A single tryptophan sits on a helix of the target, a dodecin domain-containing protein, beside a β-strand with backbone groups free to pair. An 87-residue minibinder is modelled against this site. Every structure and outcome here comes from computation, and none has been measured at the bench.

The target: MTTIKIVELMGVSSKSWKDAAKEAVKEASKTIRNIQGIDVINQTASVEGGEIVSYRVNLKLSFKVEEEHQ

The starting binder: SVTVTFDPNKGFAPVLARLRAEAEREEPDSSLNRSGEITIDADGDVTIRIIVNYDDGDTLTFDGPADPDDDDPDLVTVTFDETRTPN

The binder lays its second strand along target residues 41 to 49, joined by backbone hydrogen bonds, while its F12 and I40 rest on that tryptophan, W17. Each variant is made from the best binder so far, the working design, and compared with it.

The first variant combines I38N and D41N on the pairing strand. Binder I38 bonds to the backbone of target A45 and packs against V47 and I52, while binder D41 only grazes target I41 and N42. The pair comes out far behind in the prediction, with no reliable pose. A polar amide among hydrophobic side chains is the likelier cause, though neither edit is tested alone.

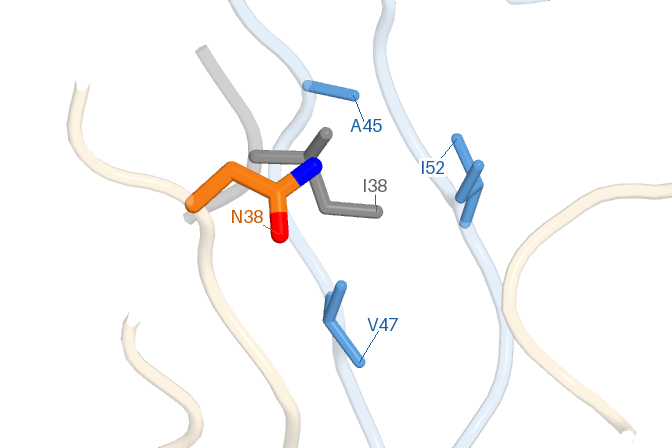
I38N near target A45, V47 and I52, overlaid on the earlier pose, with the old side chain gray, the new one orange and target residues blue. Throughout, dashed lines are the polar contacts of just the one model drawn; some don't hold up in repeat predictions, and the text doesn't count them.

S35I, I38S and T39N change the same strand, where S35 brushes target V47 and E48, I38 covers V47 and I52, and T39 leans on T44. The prediction puts this variant far behind, and it has no dependable placement. Serine probably leaves the hydrophobic patch uncovered, but the other edits may contribute.

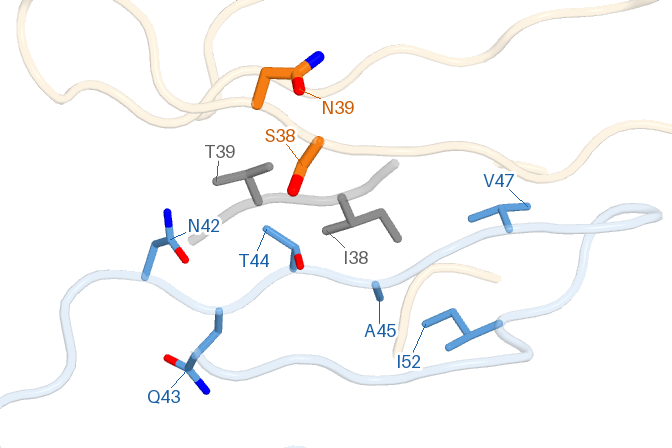
I38S and T39N overlaid on the earlier pose, near target T44, A45, V47 and I52.

Next come R34D and R49H. Binder R34 pairs with the backbone of target G49 and rests on G50; binder R49 has no lasting contact. This variant comes out far ahead in the prediction, and both edits enter the working design. D34 keeps the backbone pairing, packs on target G49 and adds a hydrogen bond to the backbone of G50. Binder L16 now reaches target G50 and E51, although E37 loses its bond to target S46. Aspartate plausibly suits the exposed amides of a glycine turn, but H49, though also out of contact, may share the credit.

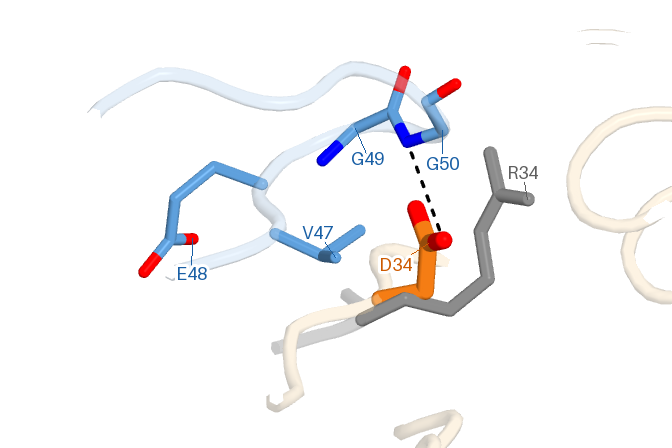
R34D beside target V47, E48, G49 and G50.

D34M and E37R replace that aspartate at the turn and the glutamate that forms a salt bridge with target R56. The result is about level in the prediction, so neither is kept. M34 bonds to both target glycines through its backbone, and R37 trades the bridge for packing on target T44. Binder S35 and I40 gain packing while L16 and T39 lose some, so the changes may cancel.

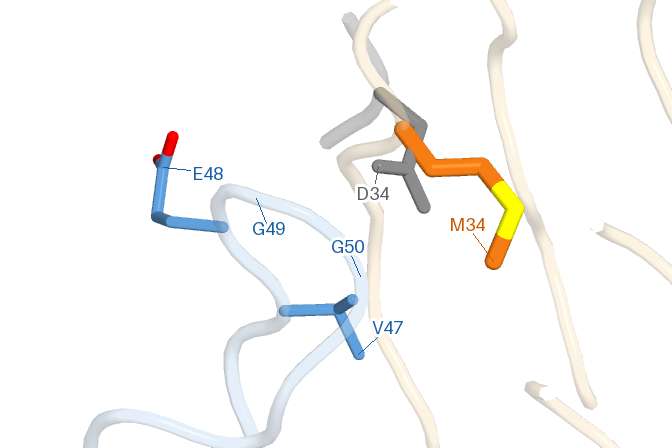
D34M beside target E48, G49 and G50.

In T39N, A42V and I50H, the outgoing residues touch target T44, the backbone of I41, and V47, respectively. Together the edits fall far behind in the prediction, leaving the binding mode uncertain. Asparagine favors strands less than threonine does, and histidine is more polar than isoleucine, but the causes cannot be separated.

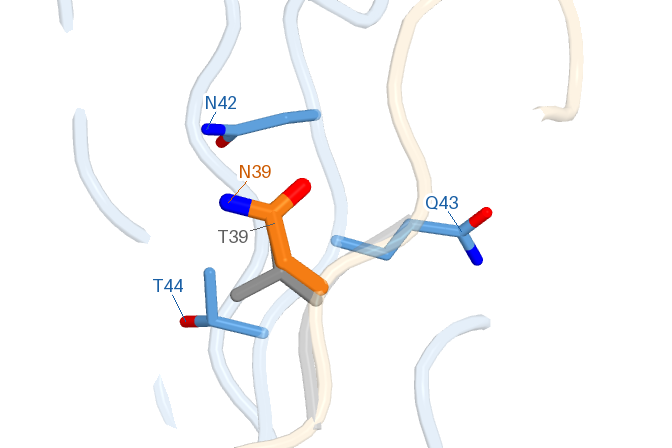
T39N near target N42, Q43 and T44.

L16I alters a binder helix residue that lies against target V47, G50 and E51. It comes out behind in the prediction. I16 no longer reaches E51, and binder F12 loses target I52, although I40 picks up Q43. Isoleucine branches closer to the backbone, which probably fits this spot less well.

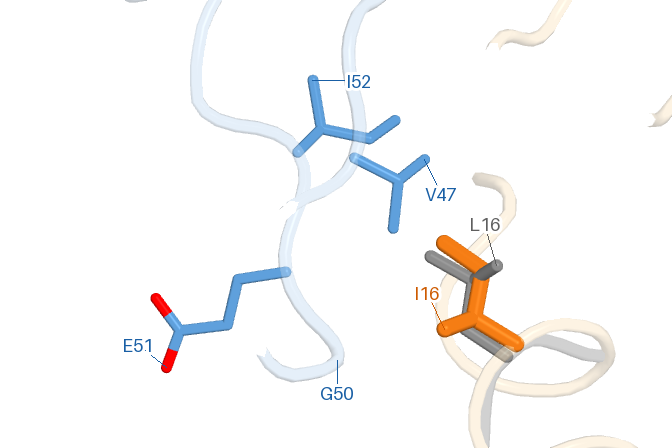
L16I near target V47, G50, E51 and I52.

On the binder's third strand, I50Y swaps a residue that packs against target V47. The prediction places it ahead, and tyrosine joins the working design. Y50 still covers V47, and binder R20 now rests on target G49, while D34 gives up its backbone-to-backbone bond there. The flat ring may fill the space beside the valine more fully.

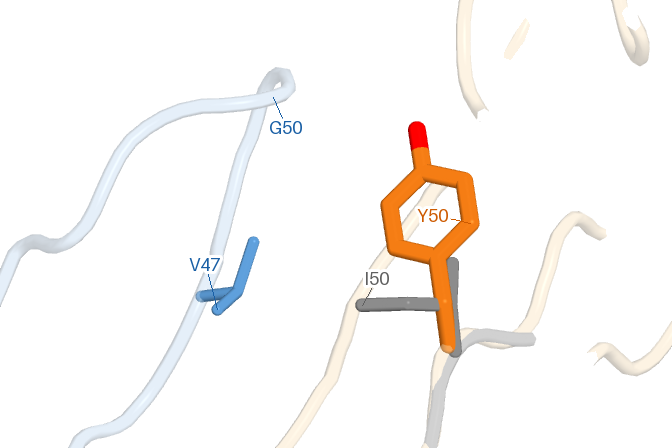
I50Y beside target V47 and G50.

I40L comes with H49R, which restores the original arginine. Binder I40 touches target W17 and bonds to the backbone of Q43, whereas H49 makes no steady contact. This variant comes out behind in the prediction. L40 keeps both interactions and even adds packing on Q43, so contacts do not explain the drop. Leucine's weaker strand preference or the returning arginine could be responsible.

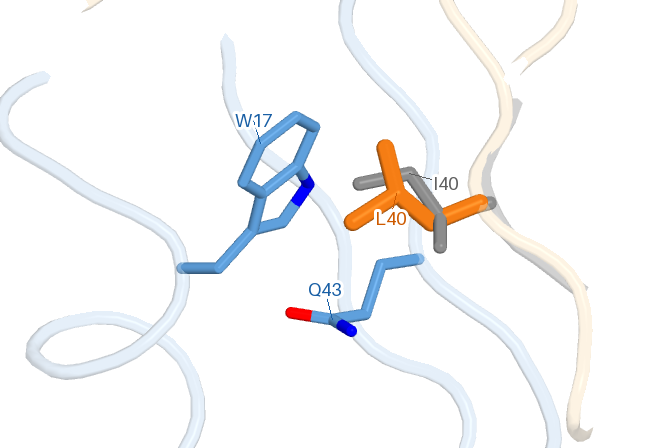
I40L beside target W17 and Q43.

D56N removes a charge from a binder loop residue with no regular target contact. The prediction is essentially unchanged, and the edit is not adopted. N56 stays clear of the target too.

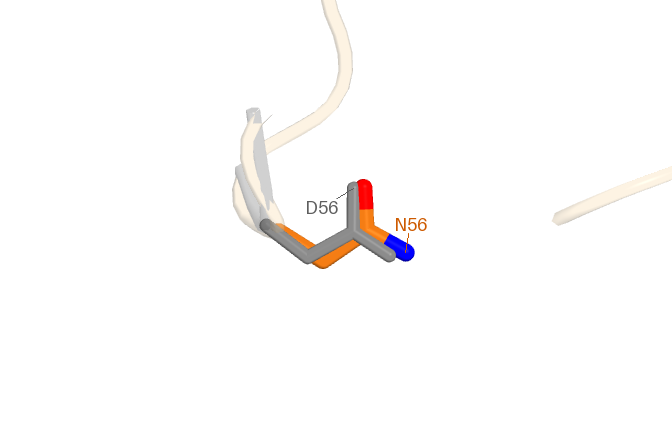
D56N, with no target residue near enough to show.

F12L and Y50W change two aromatics, the first resting on target W17 and the second on V47. In the prediction they come out far behind. L12 moves from W17 to target I52, while W50 keeps V47. Binder R20 loses target G49, I38 loses I52, and the contacts around target T44 rearrange. Losing the ring against W17 may hurt, as may the bulk of the new tryptophan.

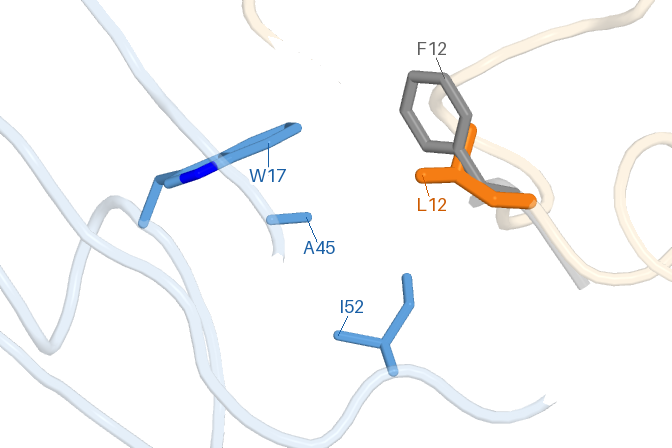
F12L near target W17, A45 and I52.

D7Q, D34M and P65A arrive together. Of the old residues, only D34 engages the target, bonding to the backbones of G49 and G50. The variant lands far behind in the prediction. M34 holds just a backbone bond to target G49, and binder L16 and R20 lose their packing around the turn. Since methionine was tolerated earlier alongside E37R, its effect may depend on context, or the two noncontacting edits may matter.

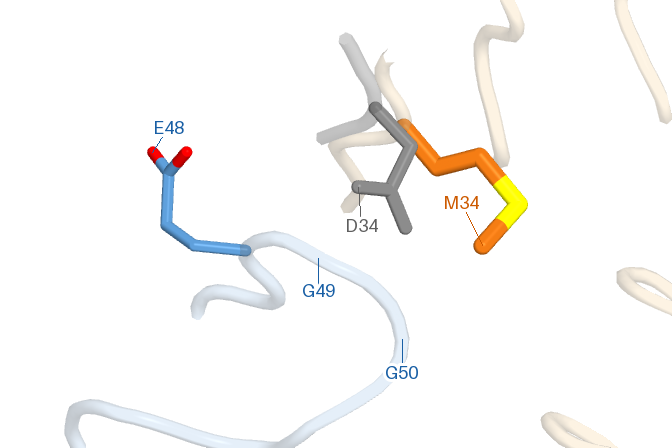
D34M near target E48, G49 and G50.

With N9E, S35K and P65V, little direct contact is at stake: S35 skims target V47, and the other two have no steady partner. The trio comes out ahead in the prediction and is carried into the working design. K35 still only skims V47, and no new contacts account for the gain. Lysine might complement nearby target E48, or valine might steady the binder's fourth strand.

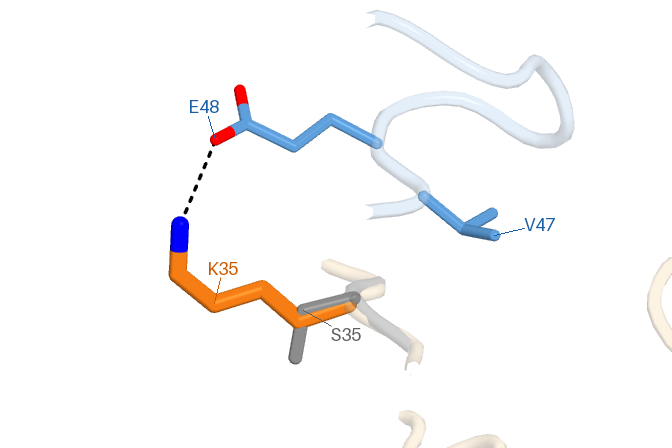
S35K near target V47 and E48.

F12L, L16Y and D34G touch both ends of the site. F12 sits on target W17, L16 on V47, G50 and E51, and D34 on the glycine turn. Here the prediction drops far behind and offers no trustworthy pose. A lost ring, a crowded turn and a more flexible strand are all possible reasons.

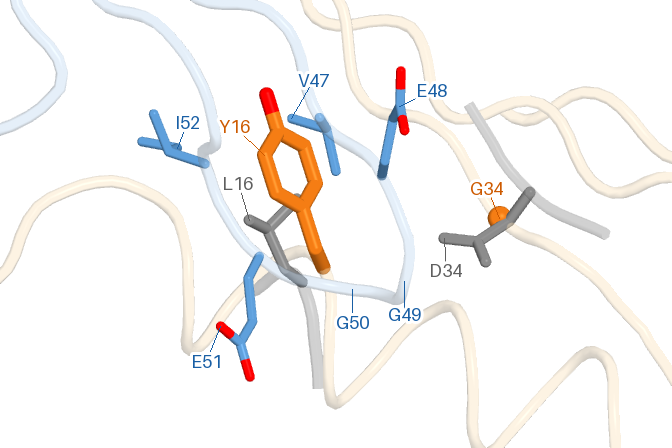
L16Y and D34G overlaid on the earlier pose, near target residues V47 to I52.

Another variant joins F12L to I38V and T39D. F12 contacts target W17, I38 by now spans W17, V47 and I52, and T39 meets T44. It comes out far behind in the prediction, without a convincing complex. Two smaller side chains probably thin the hydrophobic cover, and aspartate is a poor strand former.

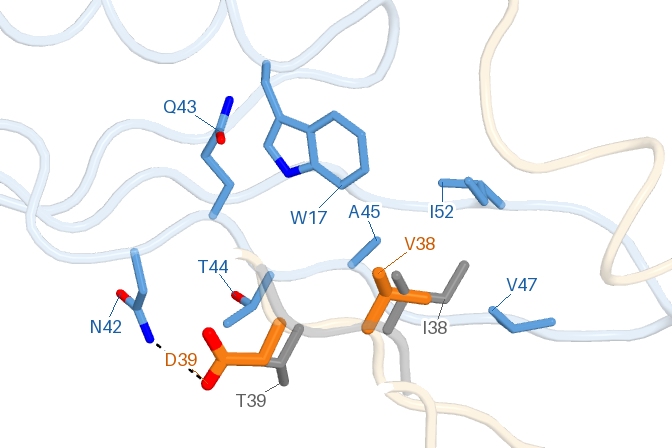
I38V and T39D near target W17, T44, V47 and I52.

S31R puts a long, charged side chain on a binder loop position that has no stable hold on the target. The two designs come out about even in the prediction, and serine stays. The arginine finds no lasting partner either.

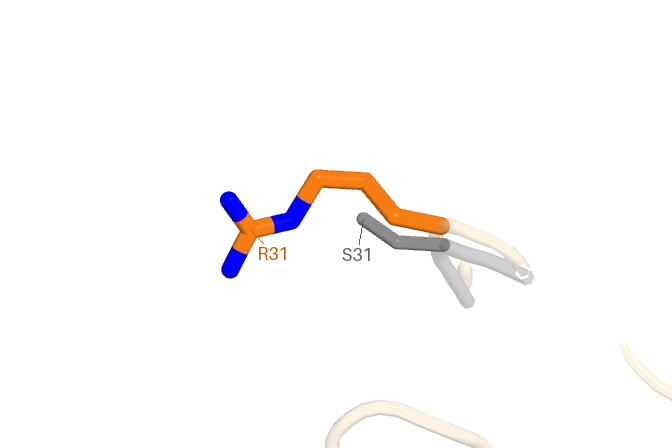
S31R, with no target residue within drawing range.

Y50K replaces the binder ring that covers target V47. On its own, it comes out far behind in the prediction. K50 only glances off target V47 and G50, and binder D34 loses its bond to G50 while regaining backbone pairing with G49. A slender, charged chain apparently cannot supply the packing that isoleucine or tyrosine gives.

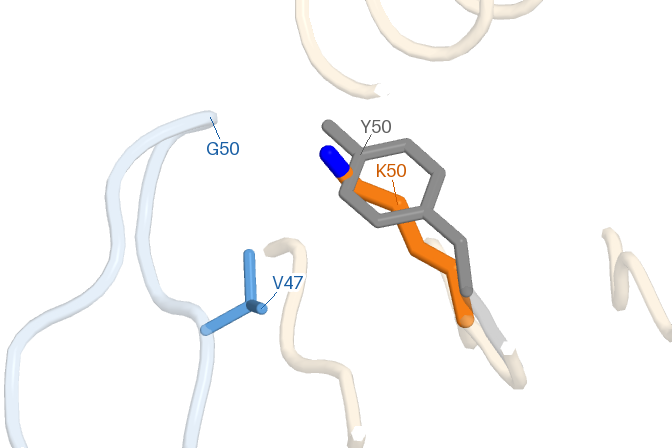
Y50K beside target V47 and G50.

I40M, D41E and Y50R alter residues that respectively pack on target W17, graze I41 and N42, and cover V47. The prediction leaves this set far behind, with no settled pose. Arginine may repeat lysine's problem, although the other edits cloud that reading.

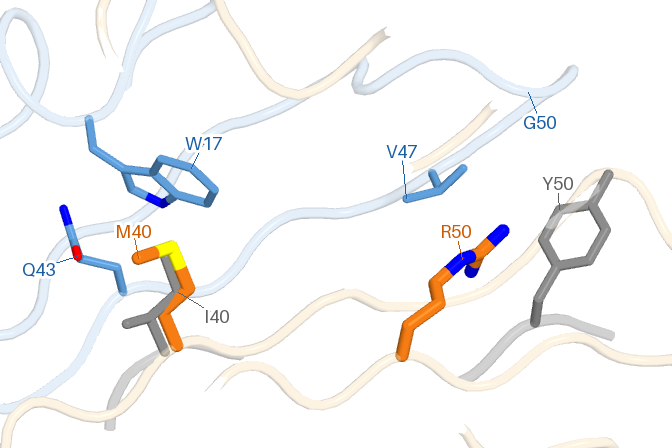
I40M and Y50R near target W17, Q43, V47 and G50.

R20H, G36P and T39S replace a contact with target G49, a backbone partner of V47, and a contact with T44. This combination comes out far behind in the prediction and cannot be placed with confidence. Proline is the main suspect, because it lacks the amide hydrogen used in strand pairing.

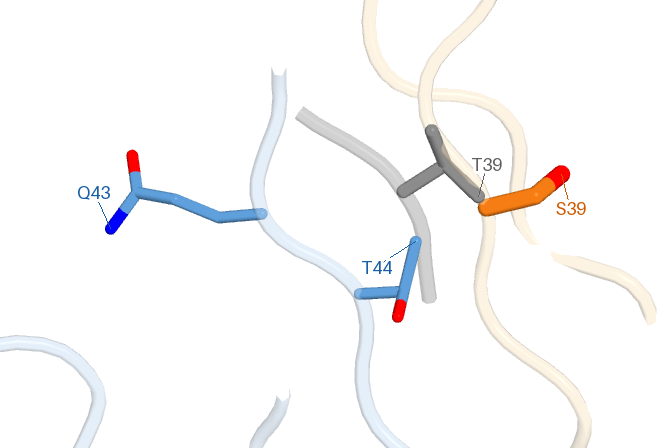
T39S overlaid on the earlier pose, near target Q43 and T44.

The best design overall carries N9E, R34D, S35K, R49H, I50Y and P65V. It comes out far ahead of the start in the prediction, with a confidently modelled interface.

The final binder: SVTVTFDPEKGFAPVLARLRAEAEREEPDSSLNDKGEITIDADGDVTIHYIVNYDDGDTLTFDGVADPDDDDPDLVTVTFDETRTPN

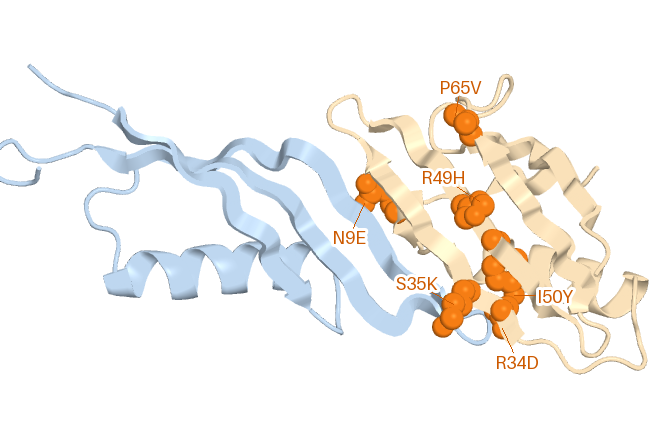
The final complex, with the target pale blue, the binder pale orange and side chains that differ from the start as orange spheres.

For this target, the predictions favor an unbroken strand pairing, with binder G36, I38, I40 and A42 bonded to the backbones of target V47, A45, Q43 and I41. Over it they favor hydrophobic cover: F12 and I40 on target W17, I38 across W17, V47 and I52, and Y50 on V47. At the target's glycine turn, the preferred set is binder L16, D34 and R20, though aspartate is not always required. Binder T39 accompanies target T44, and the salt bridge from E37 to target R56 appears replaceable.

The clearest things to avoid, judging by single edits, are lysine at binder position 50 and isoleucine at 16. Combined edits also caution against a smaller or polar residue at 38, leucine at 12, replacing threonine at 39, and proline in the pairing strand.